# Mutating a nanobody against a STAS domain protein

The target was a STAS domain-containing protein from Actinomycetes: MRDANSTKGDESAEPAAPAPVEGDSGSIHVIVGARTTRIVLSGEIDAELAAELNEATIEAEDAGLPIEVDAHHVTFMDSSGVAFLARLSVRSQHRVTLLRVPPTVRFLLEVTRIGEMLDVVDEDRRFQPVGPDTPLDD

The starting binder was a nanobody of 113 residues: QVQLQESGGGLVQPGGSLRLSCAASGTRLSTYKMGWYRQAPGKERELVASIKSGFIIIYAESVEGRFTISRDNVKNTLYLQMNSLKPEDTAMYYCRDQTTGSWGQGTQVTVSS

Here is the predicted structure of the unmutated complex.
Amino acid sequence: MRDANSTKGDESAEPAAPAPVEGDSGSIHVIVGARTTRIVLSGEIDAELAAELNEATIEAEDAGLPIEVDAHHVTFMDSSGVAFLARLSVRSQHRVTLLRVPPTVRFLLEVTRIGEMLDVVDEDRRFQPVGPDTPLDD
Amino acid sequence: QVQLQESGGGLVQPGGSLRLSCAASGTRLSTYKMGWYRQAPGKERELVASIKSGFIIIYAESVEGRFTISRDNVKNTLYLQMNSLKPEDTAMYYCRDQTTGSWGQGTQVTVSS
């Protein structure tokens, strides 16, 4: 595995940015909408992200909206990620929706049975096709 | 005390792009909590984008996919790249150090054909 432990550009003042980790980079984005808070997980979700996962939980709680977790780009998840999903589900006022679950995450949901705490959806429900029996609620 | 100065605003047509900058002086940028807010006439000031703890970035849904927040610690500057601008993005844009509660003076963005 290539280790690009090189200095990022001209950032000489702070190592505030995450260190580049080849193939292991995990990330979290929180998108606060009018009706939902969306948490986007990407890459490897493990103990190196534990603090960030906790902060995302706090932000989602502070928003007080229904939560959707998008796991489409997750390549790996260990017990830290599973604990995050469980903690989020317990602390949320609404059932947490987990979107676009890749095979690695799906396997973990099955063996841990944490999927029972979640609404698991194989596609992004916000973009469901319009059908004759499903009127739009604009 | 931190001093924040926004720049990069202006008049732009719909679909255009602008890059806002927020230069900090008096100290280095906050260690983990900075944000961009905006206020249109007659509306409450609202969060646009926030950056925390390196990995956590928060966007308002109205700008997700179009705006990108970033930080350059060498230049002690926060950025907001705004693409695919819409008339509803017209507002005064403010930089905020959420750790100290300090606000910048604001820079006007006007999206009009």

The site combined a target strand, S27 to V32, with an acidic helical surface bearing E48, L49, E52, E55, A56 and E59. The binder's CDR2 loop paired with the strand through backbone hydrogen bonds and laid side chains against the helix. Each chain is numbered sequentially, without an antibody scheme, and residues belong to the binder unless assigned to the target.

All structures and binding outcomes here were computed, not measured. Each variant was compared with the parent sequence, meaning the best design up to that point.

## F55→I and I56→D

In the starting design, F55 rested on target L49 and E52, and I56 on target E52, E55 and A56. With isoleucine and aspartate in their places, the variant came out behind in the prediction. It could not be placed reliably on the target. A carboxylate at position 56 would probably be repelled by the nearby glutamates, although the two mutations were not separated.

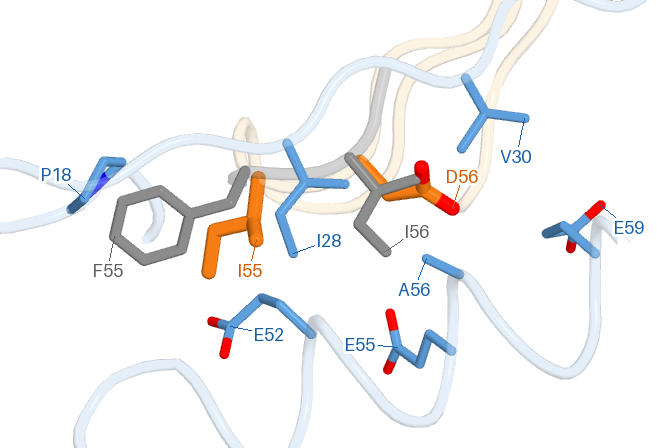
F55→I and I56→D are overlaid on the parent pose near target E52, E55 and A56, with old side chains gray, new ones orange and target residues blue. In every panel, a dashed line is a polar contact in that particular model; the text follows the consensus of the predictions, so the two can differ.

## F55→S and I56→K

The same two residues facing the helix became serine and lysine. This too was a poorer predicted binder, and its binding geometry was uncertain. Positive charge apparently could not make up for the loss of two hydrophobic side chains, even beside an acidic surface.

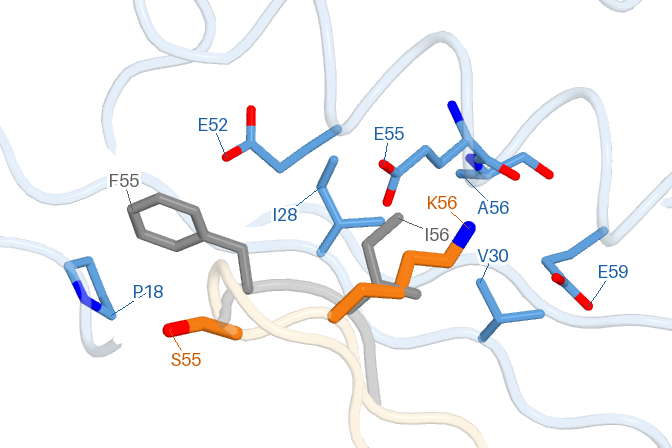
F55→S and I56→K are overlaid on the parent pose near target E52, E55 and E59.

## F55→I and I58→V

Isoleucine again replaced F55, while I58, which touched target V30 and E59, was shortened to valine. The prediction was essentially unchanged. In a shifted pose, I55 kept the old contacts, added target S27 and formed a backbone hydrogen bond with target I28. V58 no longer reached target V30, and K52 lost its salt bridge to target E59, so gains and losses may have cancelled.

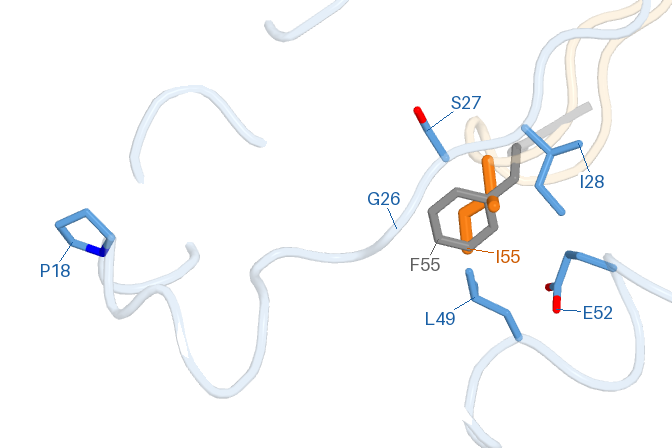
F55→I is shown with target S27, I28, L49 and E52.

## S53→T and I56→L

S53, hydrogen-bonded to target E55, became threonine, and I56, lying against the helix, became leucine. The variant came out far ahead in the prediction and became the parent sequence.

As the binder shifted, T53 packed against target E52 and hydrogen-bonded to it, and Y59 met target I31. L56 kept target E52 and E55 but exchanged target A56 for I28, thereby spanning helix and strand. Leucine branches farther from the backbone than isoleucine and may have fitted this space better, though the gain belonged to the pair.

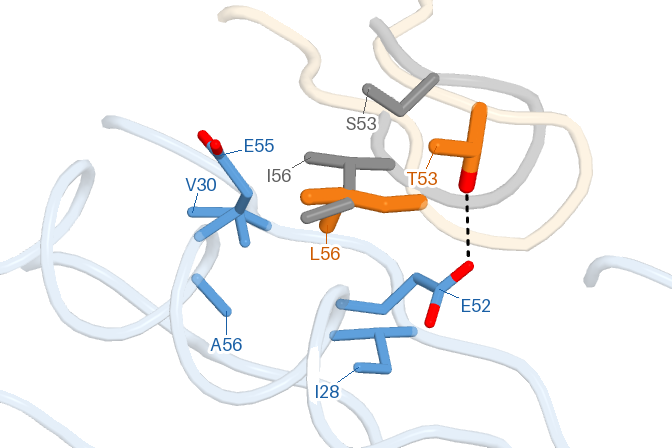
S53→T and I56→L appear among target I28, E52, E55 and A56.

## K52→D and F55→V

Aspartate reversed the charge of K52, the salt-bridge partner of target E59, and valine replaced the F55 ring on target L49 and E52. Predicted binding stayed about level. V55 preserved those contacts and a backbone bond to target I28, while D52 sat near the like charges of target E52 and E55. Such tolerance suggested that charge at binder position 52 mattered little.

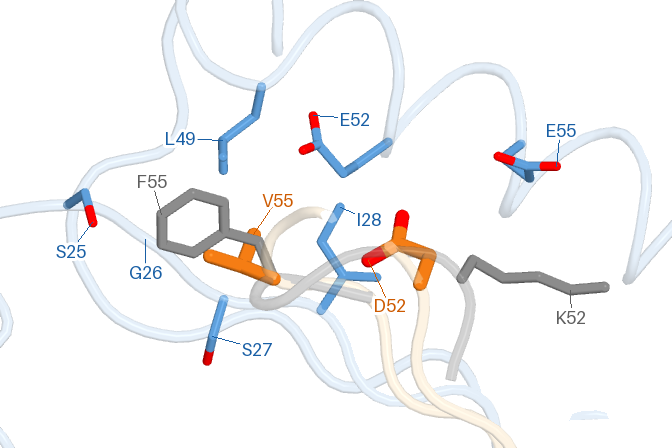
K52→D and F55→V are drawn with target I28, L49, E52 and E55.

## F55→W and Y59→F

F55, on target L49 and E52, was enlarged to tryptophan. Y59, which touched target I31 and paired with the backbone of target V30 and V32, lost its hydroxyl. The result was neither a better nor a poorer predicted binder. W55 found no new partners, and F59 traded target I31 for H29. Both kept their backbone bonds, which may have mattered more than the type of ring.

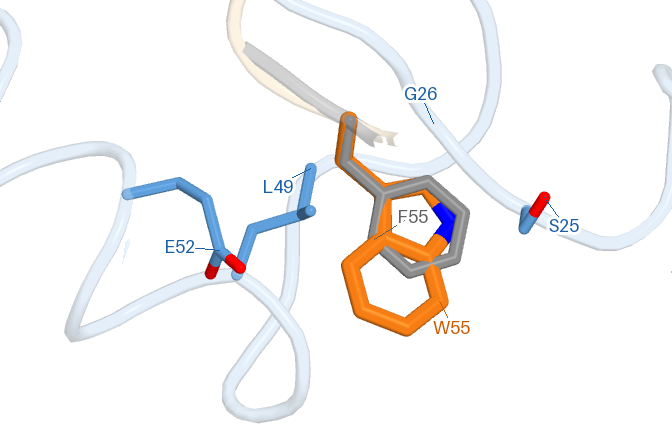
F55→W is shown beside target L49 and E52.

## F55→R and I57→L

Arginine replaced F55 against target L49 and E52. Leucine replaced I57, which lay on target H29 and made backbone bonds to target I28 and V30. This better predicted binder was carried forward as the parent sequence.

L57 reproduced the contacts of isoleucine. R55 retained those of phenylalanine and added a salt bridge to target E52 and a hydrogen bond to the backbone of target E48. Arginine's aliphatic stem and charged tip plausibly suited a leucine bordered by glutamates, but L57 may also have contributed.

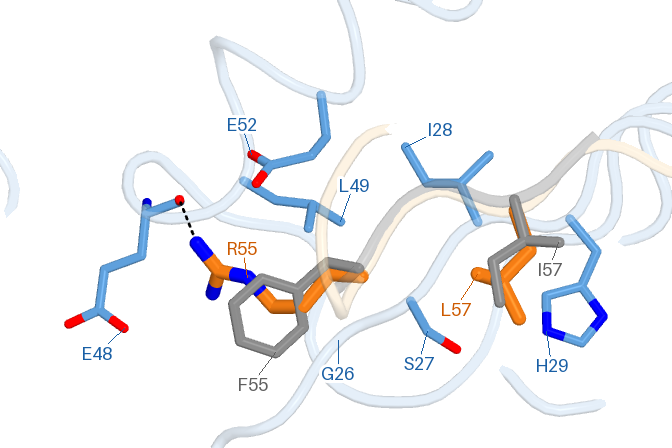
F55→R and I57→L appear with target H29, E48, L49 and E52.

## Y32→H and G54→D

Y32 in CDR1 became histidine, and G54 in CDR2 became aspartate. Neither had touched the target consistently. The prediction put this variant ahead, making it the parent sequence. The new residues also lacked steady contacts, but the pose moved and R55 formed a salt bridge with target E48. An effect on loop shape was possible, though the contacts did not establish a cause.

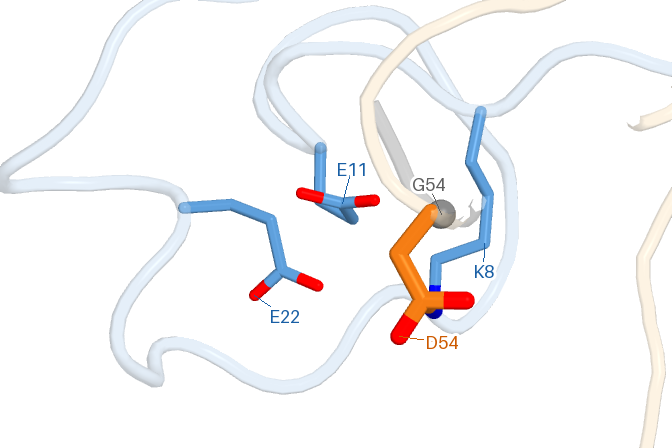
G54→D is shown with target K8, E11 and E22, with the earlier binder overlaid on the new pose.

## R55→T and L56→N

Threonine replaced R55, which engaged target E48, L49 and E52, and asparagine replaced L56, which lay among target I28, E52 and E55. The variant fell far behind in the prediction, and no dependable pose emerged. Asparagine is close to leucine in size but polar, so lost hydrophobic packing was a likely cause, perhaps compounded by removal of the arginine.

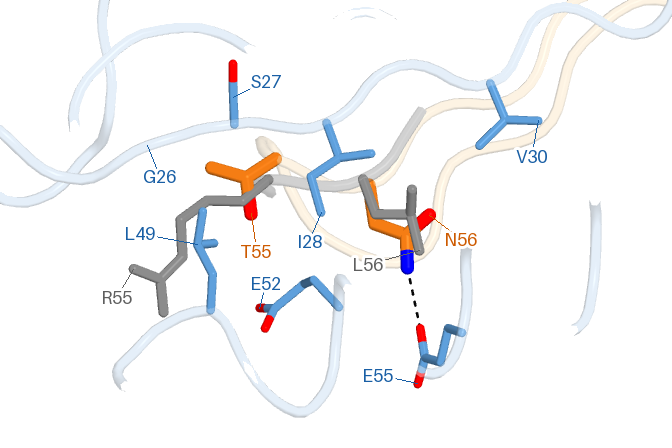
R55→T and L56→N are drawn with target I28, L49, E52 and E55.

## S50→A and D54→E

S50 and D54, both without a lasting target contact, became alanine and glutamate. Variant and parent sequence were about even in the prediction. The pose shifted, yet neither new residue engaged the target, and the length of the acidic side chain at position 54 seemed unimportant.

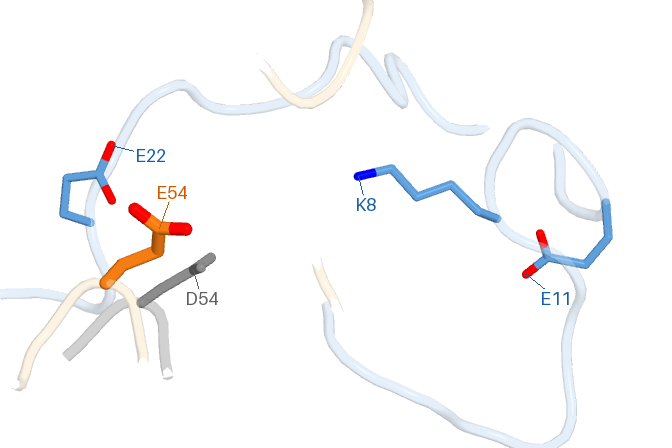
D54→E is shown with target K8, E11 and E22.

## M34→S and R96→Y

Serine replaced M34 in CDR1 and tyrosine replaced R96 in CDR3, two positions with no regular partner on the target. Predicted binding hardly changed. Although the binder moved, both positions remained without steady contacts, which probably explained why such large chemical changes were tolerated.

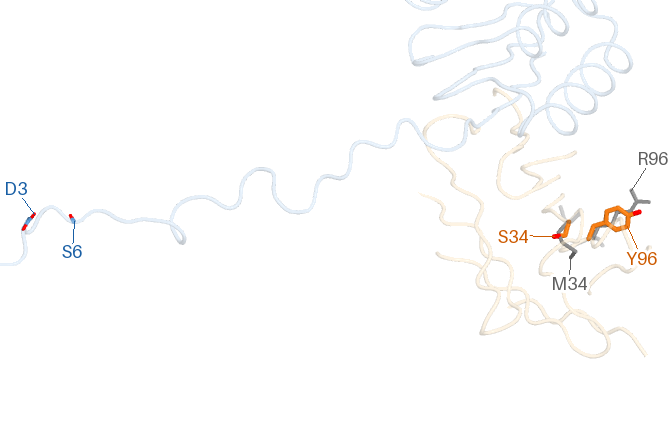
M34→S and R96→Y appear with target D3 and S6.

## K52→V and Q98→I

K52, which now touched target E55 as well as bridging to target E59, became valine. Q98, lacking stable contacts in CDR3, became isoleucine. The prediction showed no clear difference. V52 still touched target E55, and K33 switched its salt bridge from target E55 to E59, possibly standing in for K52. R55 lost its bridge to target E48 without evident cost.

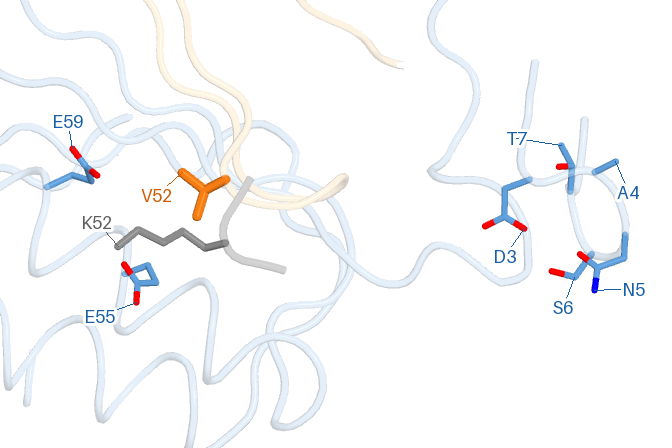
K52→V is drawn with target E55, E59 and D3 to T7.

## S50→G and K52→F

Glycine replaced S50, which had no steady partner, and phenylalanine replaced K52 beside target E55 and E59. This variant also came out level in the prediction. G50 made no lasting contact, while F52 lay against target A51, E52 and E55 in an altered pose. That packing may have offset the missing salt bridge, or the bridge may have contributed little.

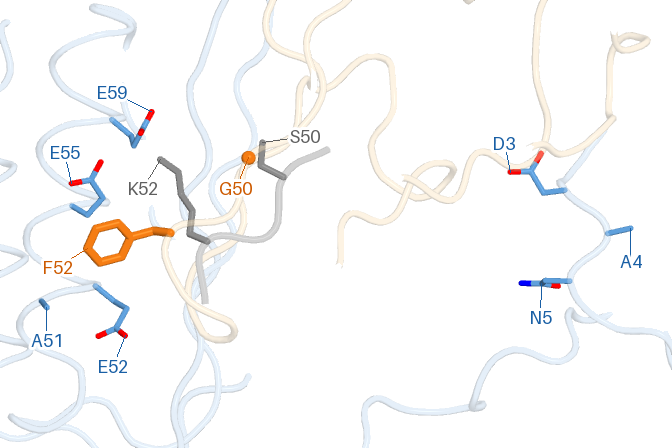
S50→G and K52→F are shown with target A51, E52, E55 and E59.

## L56→Q and I58→F

L56, between target I28 and the helix, became glutamine, and I58, on target V30 and E59, became phenylalanine. The pair gave a much poorer predicted binder. Q56 hydrogen-bonded to the backbone of target E52 but lost target I28. F58 touched target V30 and V32 while leaving target E59, and Y59 lost target I31. A polar group at position 56 again seemed unsuitable, although the ring at 58 could also have displaced the binder.

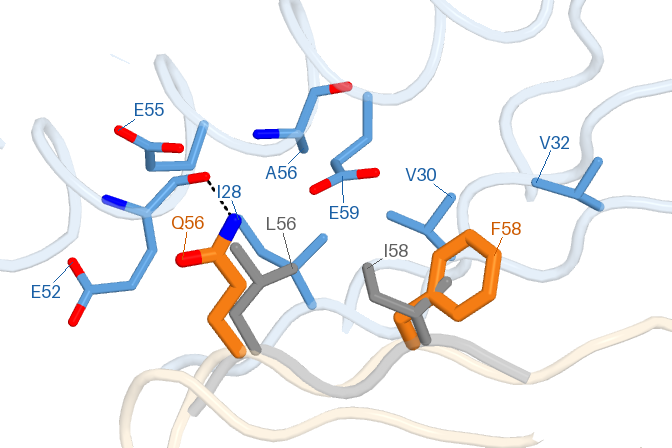
L56→Q and I58→F appear among target I28, V30, V32, E52 and E59.

## T53→K and L56→F

Lysine replaced T53, the hydrogen-bond partner of target E52, and phenylalanine replaced L56 against target I28, E52 and E55. In the prediction, the variant came out behind. F56 kept those neighbours and added target V30 and A56, but K53 only grazed target E52. R55 also lost its packing on that glutamate, and K52 lost its helix contacts. The wider reach of the ring apparently did not repay the disruption around it.

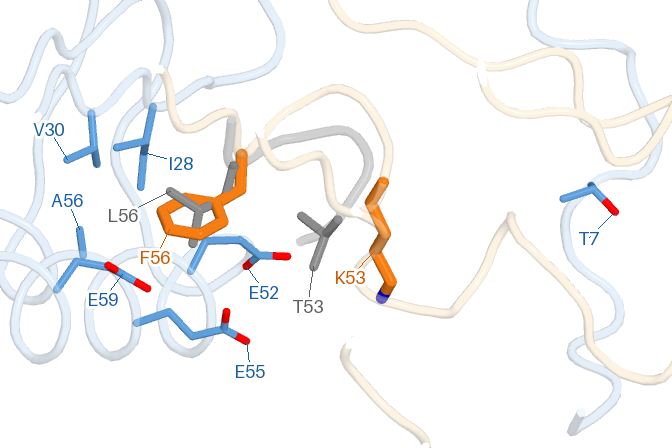
T53→K and L56→F are drawn with target I28, V30, E52, E55 and A56.

## I51→A and K52→Q

I51, which had no persistent target contact, became alanine, and K52, next to target E55 and E59, became glutamine. Predicted binding remained much the same. Q52 made only glancing contact with those glutamates, Y59 gained target H29, and R55 lost its bridge to target E48. Once more, the salt bridges to target E48 and E59 appeared dispensable.

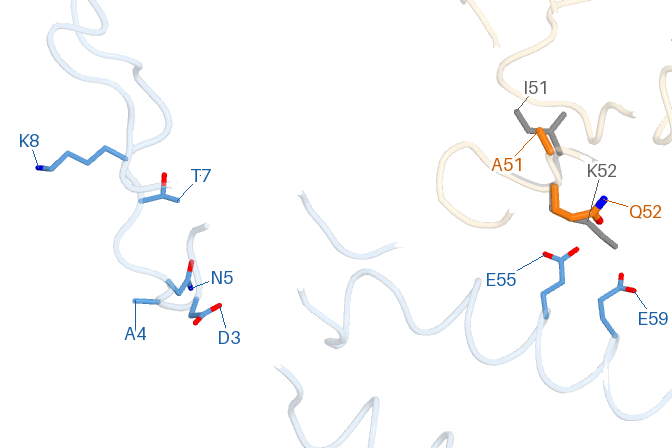
I51→A and K52→Q are shown with target E55, E59 and several N-terminal residues.

## The resulting design and its site

The best design carried Y32→H, S53→T, G54→D, F55→R, I56→L and I57→L. It was a far better predicted binder than the starting nanobody, and its interface was modelled with confidence.

Its sequence was: QVQLQESGGGLVQPGGSLRLSCAASGTRLSTHKMGWYRQAPGKERELVASIKTDRLLIYAESVEGRFTISRDNVKNTLYLQMNSLKPEDTAMYYCRDQTTGSWGQGTQVTVSS

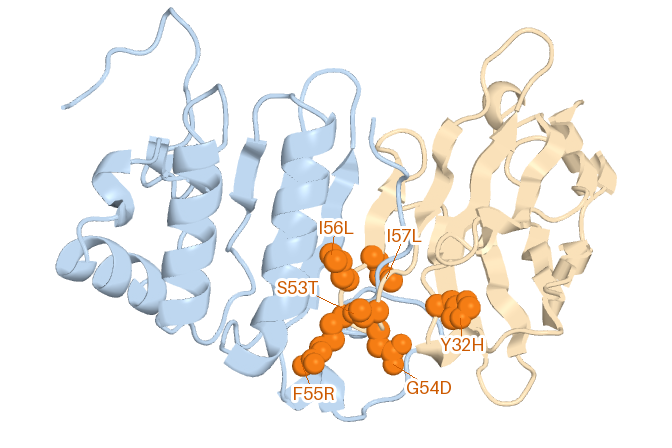
The whole final complex shows the target in pale blue, the binder in pale orange and the mutated side chains as orange spheres.

The predictions favored a binder that paired with the target strand while covering the adjacent helix. The backbones of R55, L57, Y59 and E61 bonded to target I28, V30 and V32. Aliphatic side chains at 57 and 58 lay on target H29 and V30, and an aromatic one at 59 joined E61 and E64 around target I31.

Position 56 appeared the most demanding, although it was never mutated alone. The favored arrangement was leucine there, reaching target I28, with threonine at 53 hydrogen-bonding to target E52. Position 55 accepted several hydrophobic side chains, but did best as arginine, introduced with L57, offering both packing on target L49 and charge for the nearby glutamates. H32 and D54 were favored together without steady contacts of their own, and position 52 tolerated widely different chemistry.

The predictions argued against charged or polar residues at 56, small polar residues at 55 alongside them, and lysine at 53 combined with phenylalanine at 56. Acidic as this site was, they favored a hydrophobic side chain of moderate size between strand and helix, with hydrogen bonds and positive charge beside it.